# Substitutions in a nanobody against a bacteriocin immunity protein

The target is a bacteriocin immunity protein from Secundilactobacillus kimchicus, or possibly one domain of it. The binder is a nanobody of 126 residues.

Target sequence: MEVTKEQLNQLVDKAVEEKLSAMVDKPKRPREWTKLSQEIENHLSHFGNPDAYQLKNSINTILRIKLHVRNVYQINSSNINEARKIVQGLLNTI

Starting binder sequence: QVQLQESGGGLVAAGGSLRLSCAASGNTSGLFEMGWYRQAPGKERELVASIRSYGYANYADSVKGRFTISRDNAKNTVYLAMASLKPEDTAVYYCAAVDEDYDDYDDYGYPNFEYWGQGTQVTVSS

Numbering is sequential along each chain and follows no antibody scheme. The site on the target is mostly helical. Y53 lies near E41 and K56, flanked by a loop holding F47, G48 and N49, while another region mixes basic K26, R29 and R64 with W33, V72 and Y73.

All structures and binding outcomes here are computed predictions, not measurements. Each variant is built on, and compared with, the best design so far, called the parent.

## G30L + Y108F + Y110I

Were the binder to take on G30L + Y108F + Y110I, the predicted result would be a loss of binding. Binder G30 in CDR1 and Y108 in CDR3 only graze the target, whereas Y110 rests against target N49, P50 and Y53. Losing that broad ring is a plausible cost, but the variant cannot be placed reliably and no substitution is tested alone.

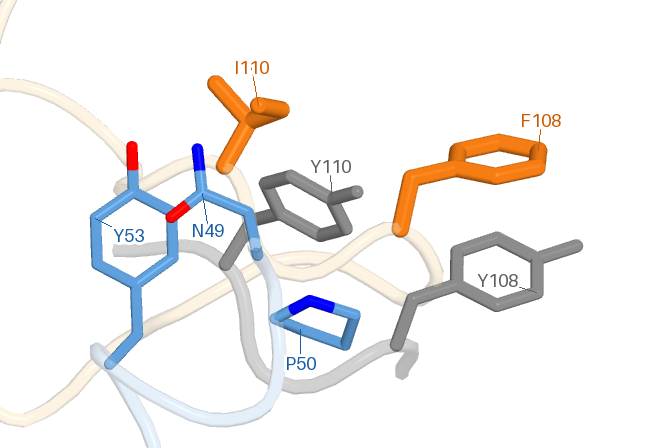
Y110I and Y108F laid onto the parent's pose, with old side chains gray, new ones orange and target N49, P50 and Y53 blue. Here and below, any dashes link polar atoms that lie close in one sampled model; some don't hold up in repeat predictions, and the text doesn't count them.

## Y54W + Y108F + G109P

With Y54W + Y108F + G109P, the binder is expected to bind less tightly. In the parent, CDR2 residue Y54 lies against target Q38 and E41 and hydrogen bonds to the Q38 backbone. Tryptophan adds bulk there, and proline restricts the CDR3 backbone. Either could hurt, though the variant's position is too uncertain to tell.

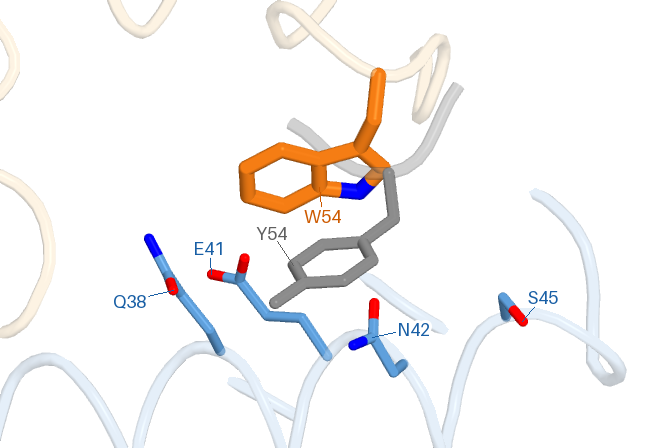
Y54W beside target Q38, E41, N42 and S45.

## Y105Q + G109S

Upon Y105Q + G109S, the complex is predicted to form less readily. Both CDR3 positions are marginal in the parent, with Y105 skimming target N57 and G109 skimming target Y53 and Q54. Such light contacts do not explain the loss, and the variant has no dependable structure.

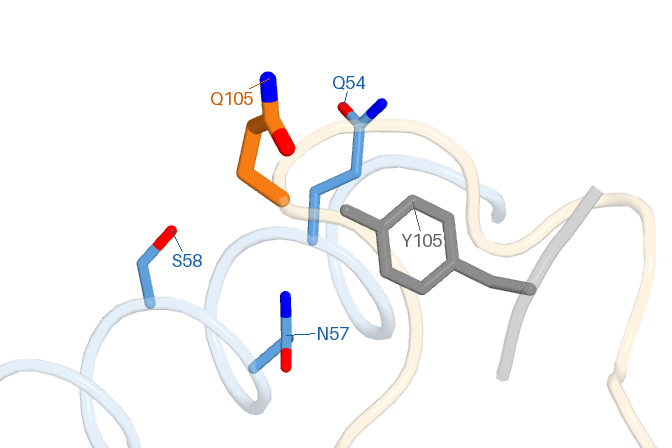
Y105Q laid onto the parent's pose near target Q54, N57 and S58.

## N27T + D101Q

The N27T + D101Q variant loses predicted affinity. Binder N27 sits at the edge of the interface in CDR1, but D101 in CDR3 forms a salt bridge with target R64 and also engages target K26, N71 and V72. Neutral glutamine cannot keep that charge pair, which may be the cause, although the new contacts remain uncertain.

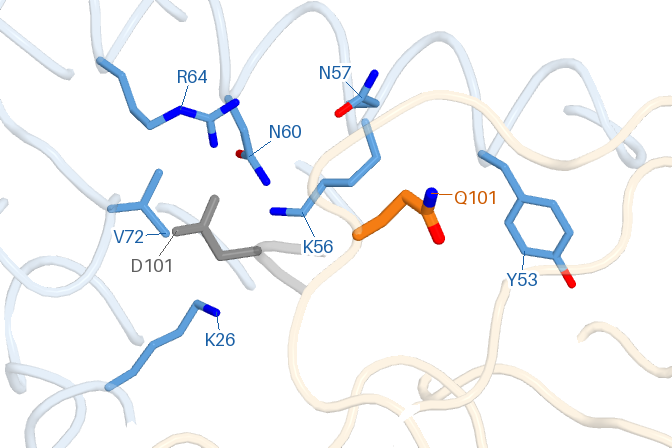
D101Q laid onto the parent's pose among target residues including K26, R64 and V72.

## Y54N

Y54N makes predicted binding stronger. In CDR2, the tyrosine's packing against target Q38 and E41 and its bond to the Q38 backbone give way to a hydrogen bond from asparagine to the E41 backbone. Binder Y56 also slips off target G48. A small polar side chain appears to suit this polar helix surface better than a ring, despite covering less of it. This variant becomes the parent.

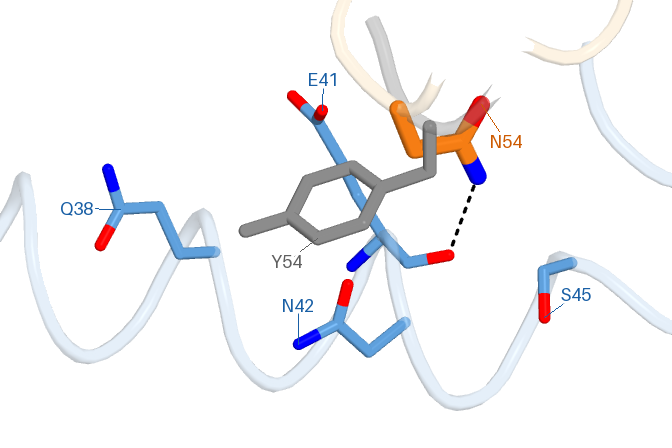
Y54N beside target Q38, E41, N42 and S45.

## G30F + N58D + D101E

Were the binder to adopt G30F + N58D + D101E, the computed result would be weaker binding. The new F30 settles against target K26, R29 and Y73, and E101 keeps the salt bridge to target R64. In CDR2, however, D58 loses the hydrogen bonds that asparagine makes to target N49 and Y53. Aspartate lacks the amide's donor group, and that loss may outweigh the added packing.

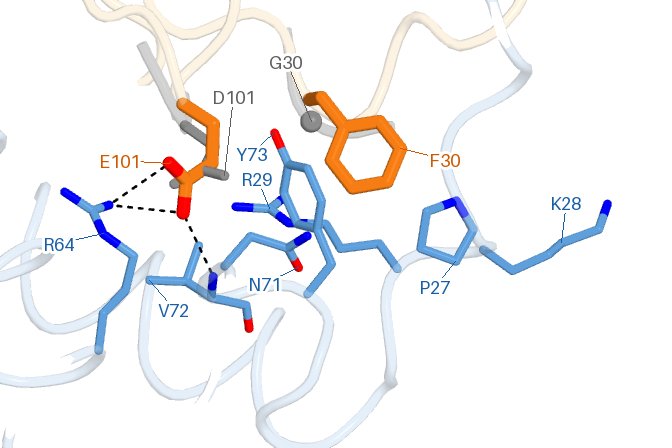
D101E and G30F with target residues including R29, R64, V72 and Y73.

## S29D + E33D

With S29D + E33D, the binder is expected to bind more tightly. Both CDR1 positions keep their contacts, binder D29 with target R29 and binder D33 with target Y53. Elsewhere, binder R52 and Y56 gain packing while N58 loses its hydrogen bonds. An acid beside the target's arginine may add attraction, but no salt bridge appears and neither substitution can be credited alone. Both are carried forward.

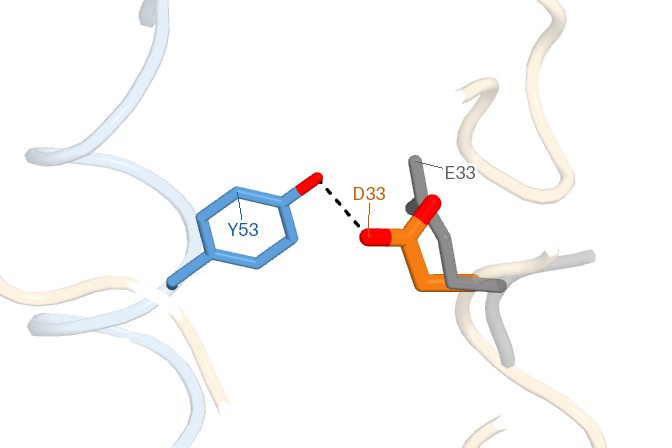
E33D beside target Y53.

## E100D

Upon E100D, the modelled complex forms less readily. In CDR3, E100 forms salt bridges with target R29 and K56 and hydrogen bonds to target W33 and S37. Aspartate, one methylene shorter, keeps most of this but loses the K56 bridge, and neighbouring binder D101 loses its bridge to target R64. The position seems to need reach as well as charge.

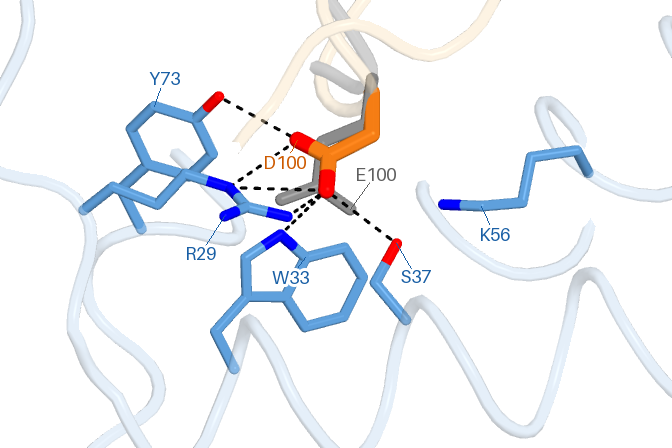
E100D, with the parent laid onto the new pose, among target R29, W33, S37, K56 and Y73.

## N54Y + E100D

The N54Y + E100D variant loses a great deal of predicted affinity. Binder D100 again lacks the salt bridge to target K56, while the restored Y54 bonds to the backbone of target Q38 and leans on target E41 and N42. The loss exceeds that of E100D alone, which supports a preference for asparagine at binder position 54.

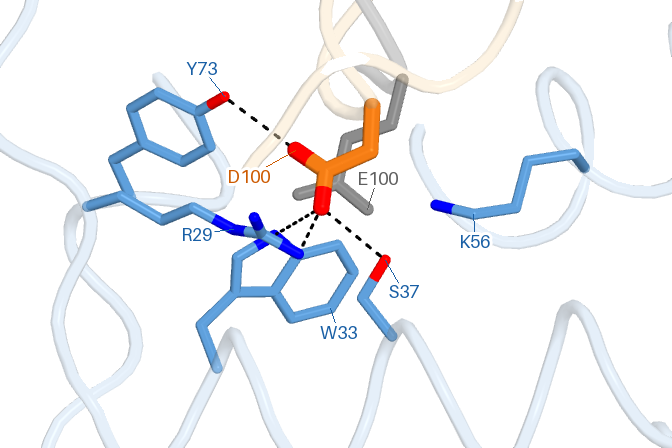
E100D in this variant, with target R29, W33, S37, K56 and Y73.

## F32Y + D33E + Y102N

F32Y + D33E + Y102N makes computed binding stronger. In CDR1, Y32 keeps the ring's contacts with target E41, Y53 and K56, and the restored E33 still bonds to target Y53. In CDR3, N102 gives up the tyrosine's hold on target Y53 and N57, while binder N58 regains its hydrogen bonds and D99 closes onto target Y73.

Those indirect gains may matter, and the hydroxyl of Y32 may suit its charged surroundings, but the effects cannot be separated. This variant becomes the parent.

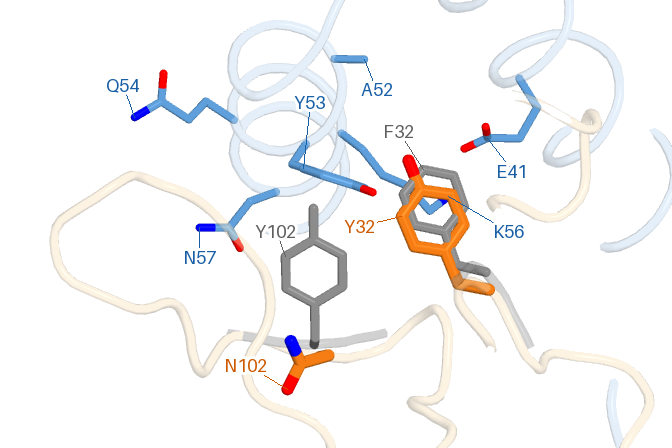
F32Y and Y102N with target residues including E41, Y53, K56 and N57.

## G30K + Y32F + Y108D

Were the binder to take on G30K + Y32F + Y108D, the predicted result would be a large loss of binding. Binder K30 now meets target R29 and Y73, F32 keeps the same partners as the tyrosine, and D108 stays at the fringe near target P50. The contacts offer no clear explanation, although a lysine beside the target's arginine could be electrostatically unfavorable.

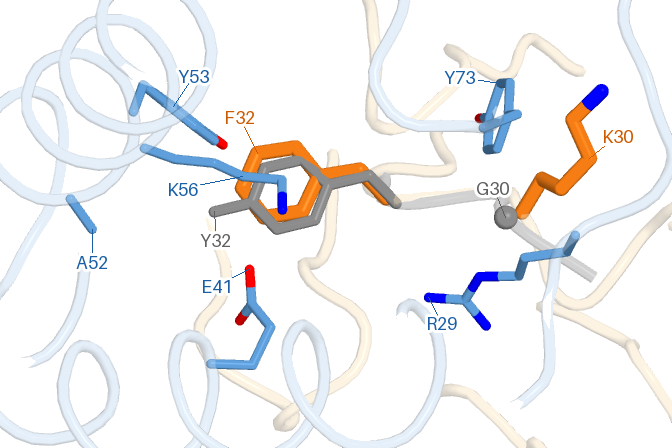
Y32F and G30K with target residues including R29, E41, Y53 and Y73.

## R52Y

With R52Y, the binder is expected to bind much less tightly. The CDR2 arginine hydrogen bonds to the backbone of target F47 and lies along target Y53. Tyrosine instead touches target S45 and A52 and bonds to N49, while binder Y56 and N58 lose their contacts with that target loop. New bonds form nearby, yet the long, flexible arginine appears to support an arrangement that they cannot replace.

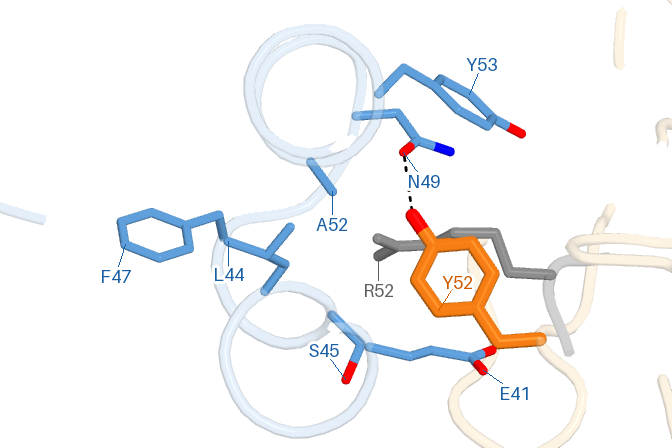
R52Y among target residues including S45, F47, N49, A52 and Y53.

## G30Q + D101L

Upon G30Q + D101L, the complex is predicted to form far less readily. Both new side chains rest against target Y73, but leucine gives up the salt bridge to target R64 and the hydrogen bond to the V72 backbone. Binder D99 also loses its hold on target Y73. As with D101Q, removing the acid is a likely cost, though again a second substitution accompanies it.

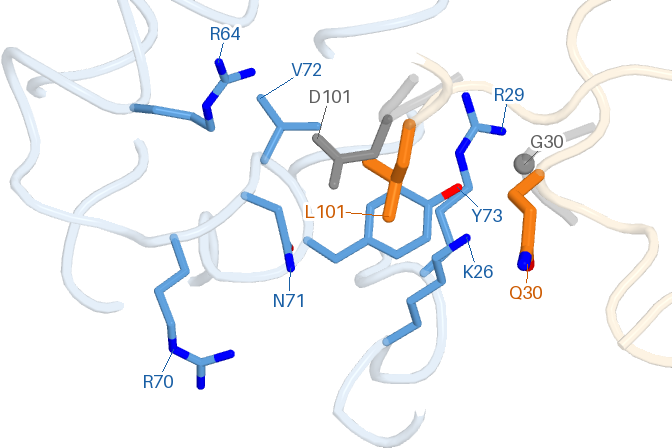
D101L and G30Q with target residues including R64, N71, V72 and Y73.

## Y32H

The Y32H variant suffers a large drop in predicted affinity. Histidine gains a hydrogen bond to target E41 and still touches target Y53, but no longer reaches K56. Binder D99 also stops packing against target Y73. Coverage by a larger ring seems to be worth more here than an added polar bond.

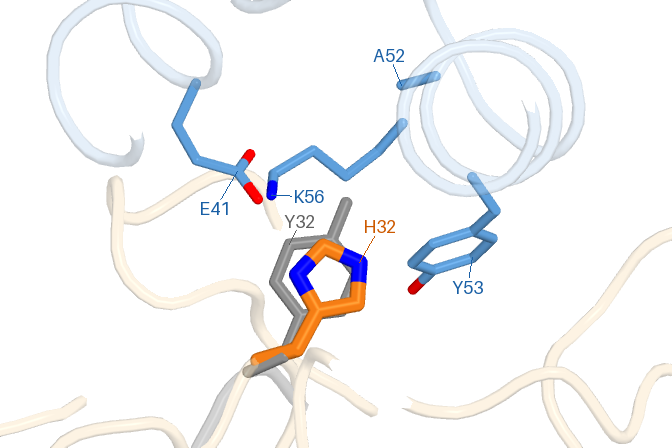
Y32H beside target E41, A52, Y53 and K56.

## P111M

P111M makes predicted binding much weaker. Proline and methionine both lie against target Y53, and the only contact lost is the packing of binder D99 against target Y73. That hardly accounts for so large an effect. One possibility is that proline's rigid backbone holds CDR3 in a useful shape.

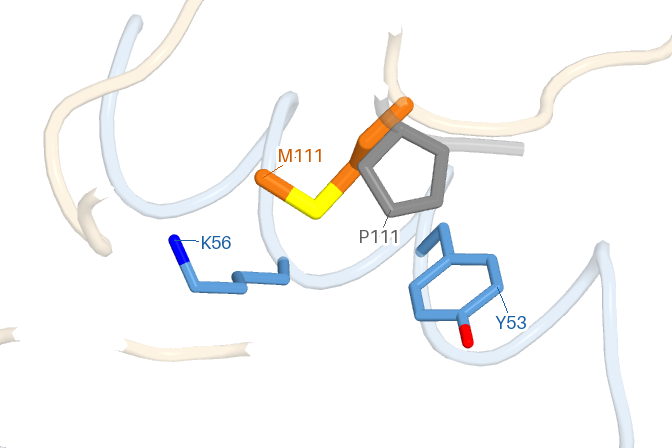
P111M beside target Y53 and K56.

## G30E + S50F + G109Q

Were the binder to adopt G30E + S50F + G109Q, the modelled result would be a steep loss of binding. All three original residues are small and make only glancing contact, G30 near target R29 and Y73, and S50 and G109 near target Y53. Larger side chains may crowd the interface or distort the loops, but no trustworthy structure emerges to check this.

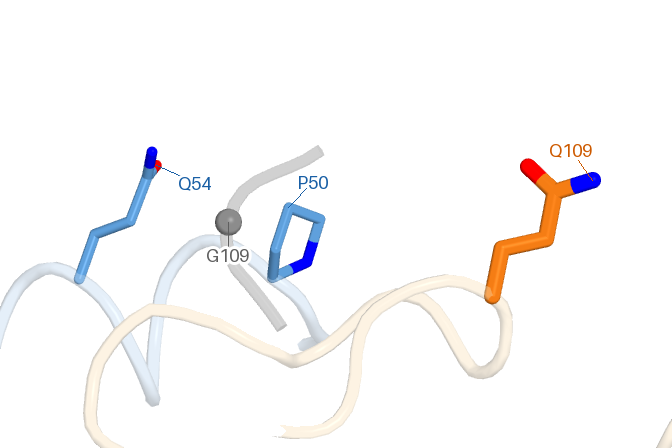
G109Q laid onto the parent's pose near target P50 and Q54.

## Y32F + Y56F + E100D

With Y32F + Y56F + E100D, the binder is expected to bind less tightly. Binder F56 preserves the packing against target G48 and N49, while F32 loses touch with target K56. As with E100D alone, the salt bridges to target K56 and R64 disappear, so the shorter acid is a reasonable suspect, even though binder D101 now pairs with target K26.

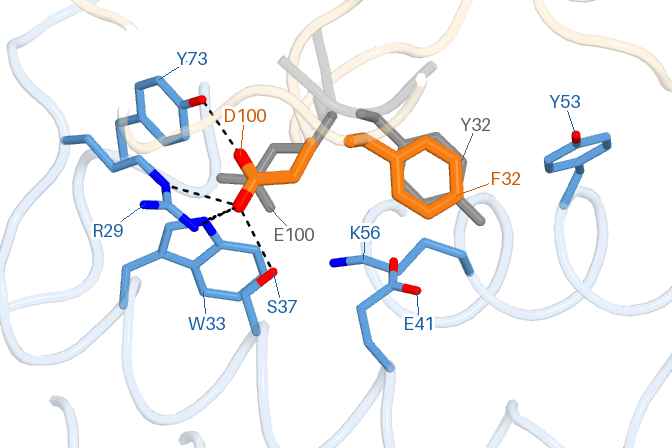
E100D and Y32F with target residues including R29, W33, Y53 and K56.

## R52L + E100Q

Upon R52L + E100Q, the computed complex forms far less readily. Leucine cannot supply the arginine's hydrogen bond to the backbone of target F47, and glutamine cannot form salt bridges with target R29 and K56. Both positions are sensitive to single substitutions, so both may contribute, but how this variant would sit is unclear.

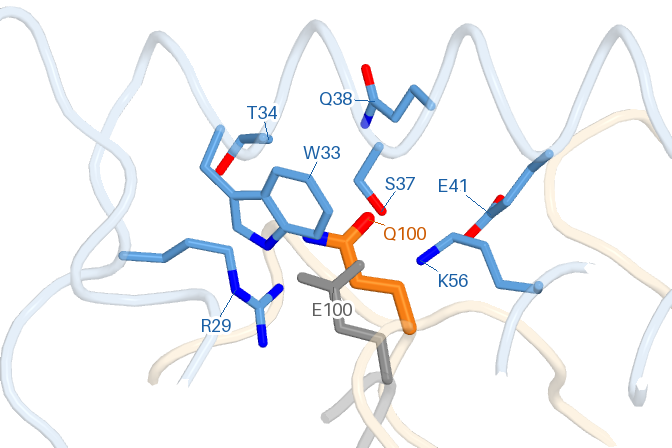
E100Q among target residues including R29, W33, S37 and K56.

## D29N

The D29N variant loses predicted affinity. Asparagine keeps the backbone hydrogen bond and the packing with target R29, and even adds a side-chain hydrogen bond. Because aspartate and asparagine are so alike in shape, the result suggests that negative charge is what helps beside this arginine.

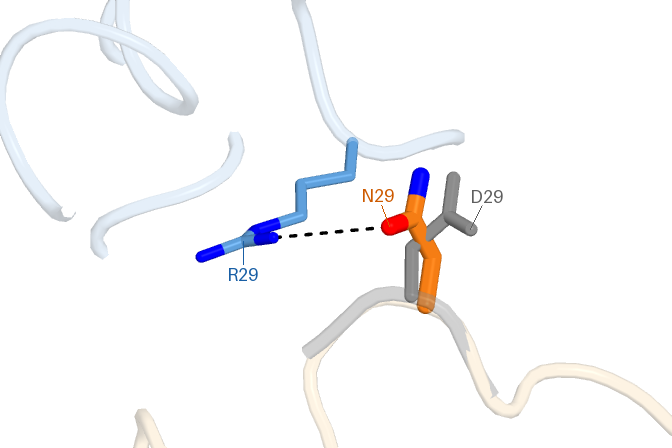
Binder substitution D29N beside target R29.

## S29D + F32Y + Y54N + Y102N

The best design overall carries S29D + F32Y + Y54N + Y102N, with binder position 33 back at its original glutamate. It is predicted to bind far better than the starting nanobody, and its modelled interface is moderately confident.

Final binder sequence: QVQLQESGGGLVAAGGSLRLSCAASGNTDGLYEMGWYRQAPGKERELVASIRSNGYANYADSVKGRFTISRDNAKNTVYLAMASLKPEDTAVYYCAAVDEDNDDYDDYGYPNFEYWGQGTQVTVSS

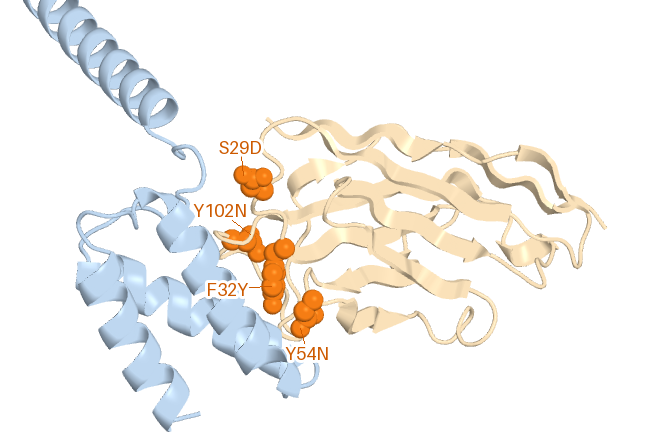
The whole final complex, with the target pale blue, the binder pale orange and the side chains that differ from the start as orange spheres.

## What this target wants from a binder

The predictions favor acids facing the target's basic residues. Binder position 100 does best with glutamate, long enough to bridge target R29 and K56. Aspartate at binder position 101 pairs with target R64, and aspartate at binder position 29 complements target R29.

Around target Y53, they favor a large aromatic ring at binder position 32 and proline at 111, with binder E33 and Y110 completing the contact. Toward the target's F47 to N49 loop, they favor arginine at binder position 52, accompanied by the ring of Y56 and the amide of N58. At binder position 54, small, polar asparagine is preferred to tyrosine.

The predictions argue against neutralizing the acids at binder positions 29, 100 and 101, shortening E100, or replacing R52 or P111. Every variant that enlarges binder G30 or G109 also fares worse, though always alongside other substitutions. An added hydrogen bond or patch of packing is no assurance of better predicted binding when it comes at the expense of a well-placed charge or ring.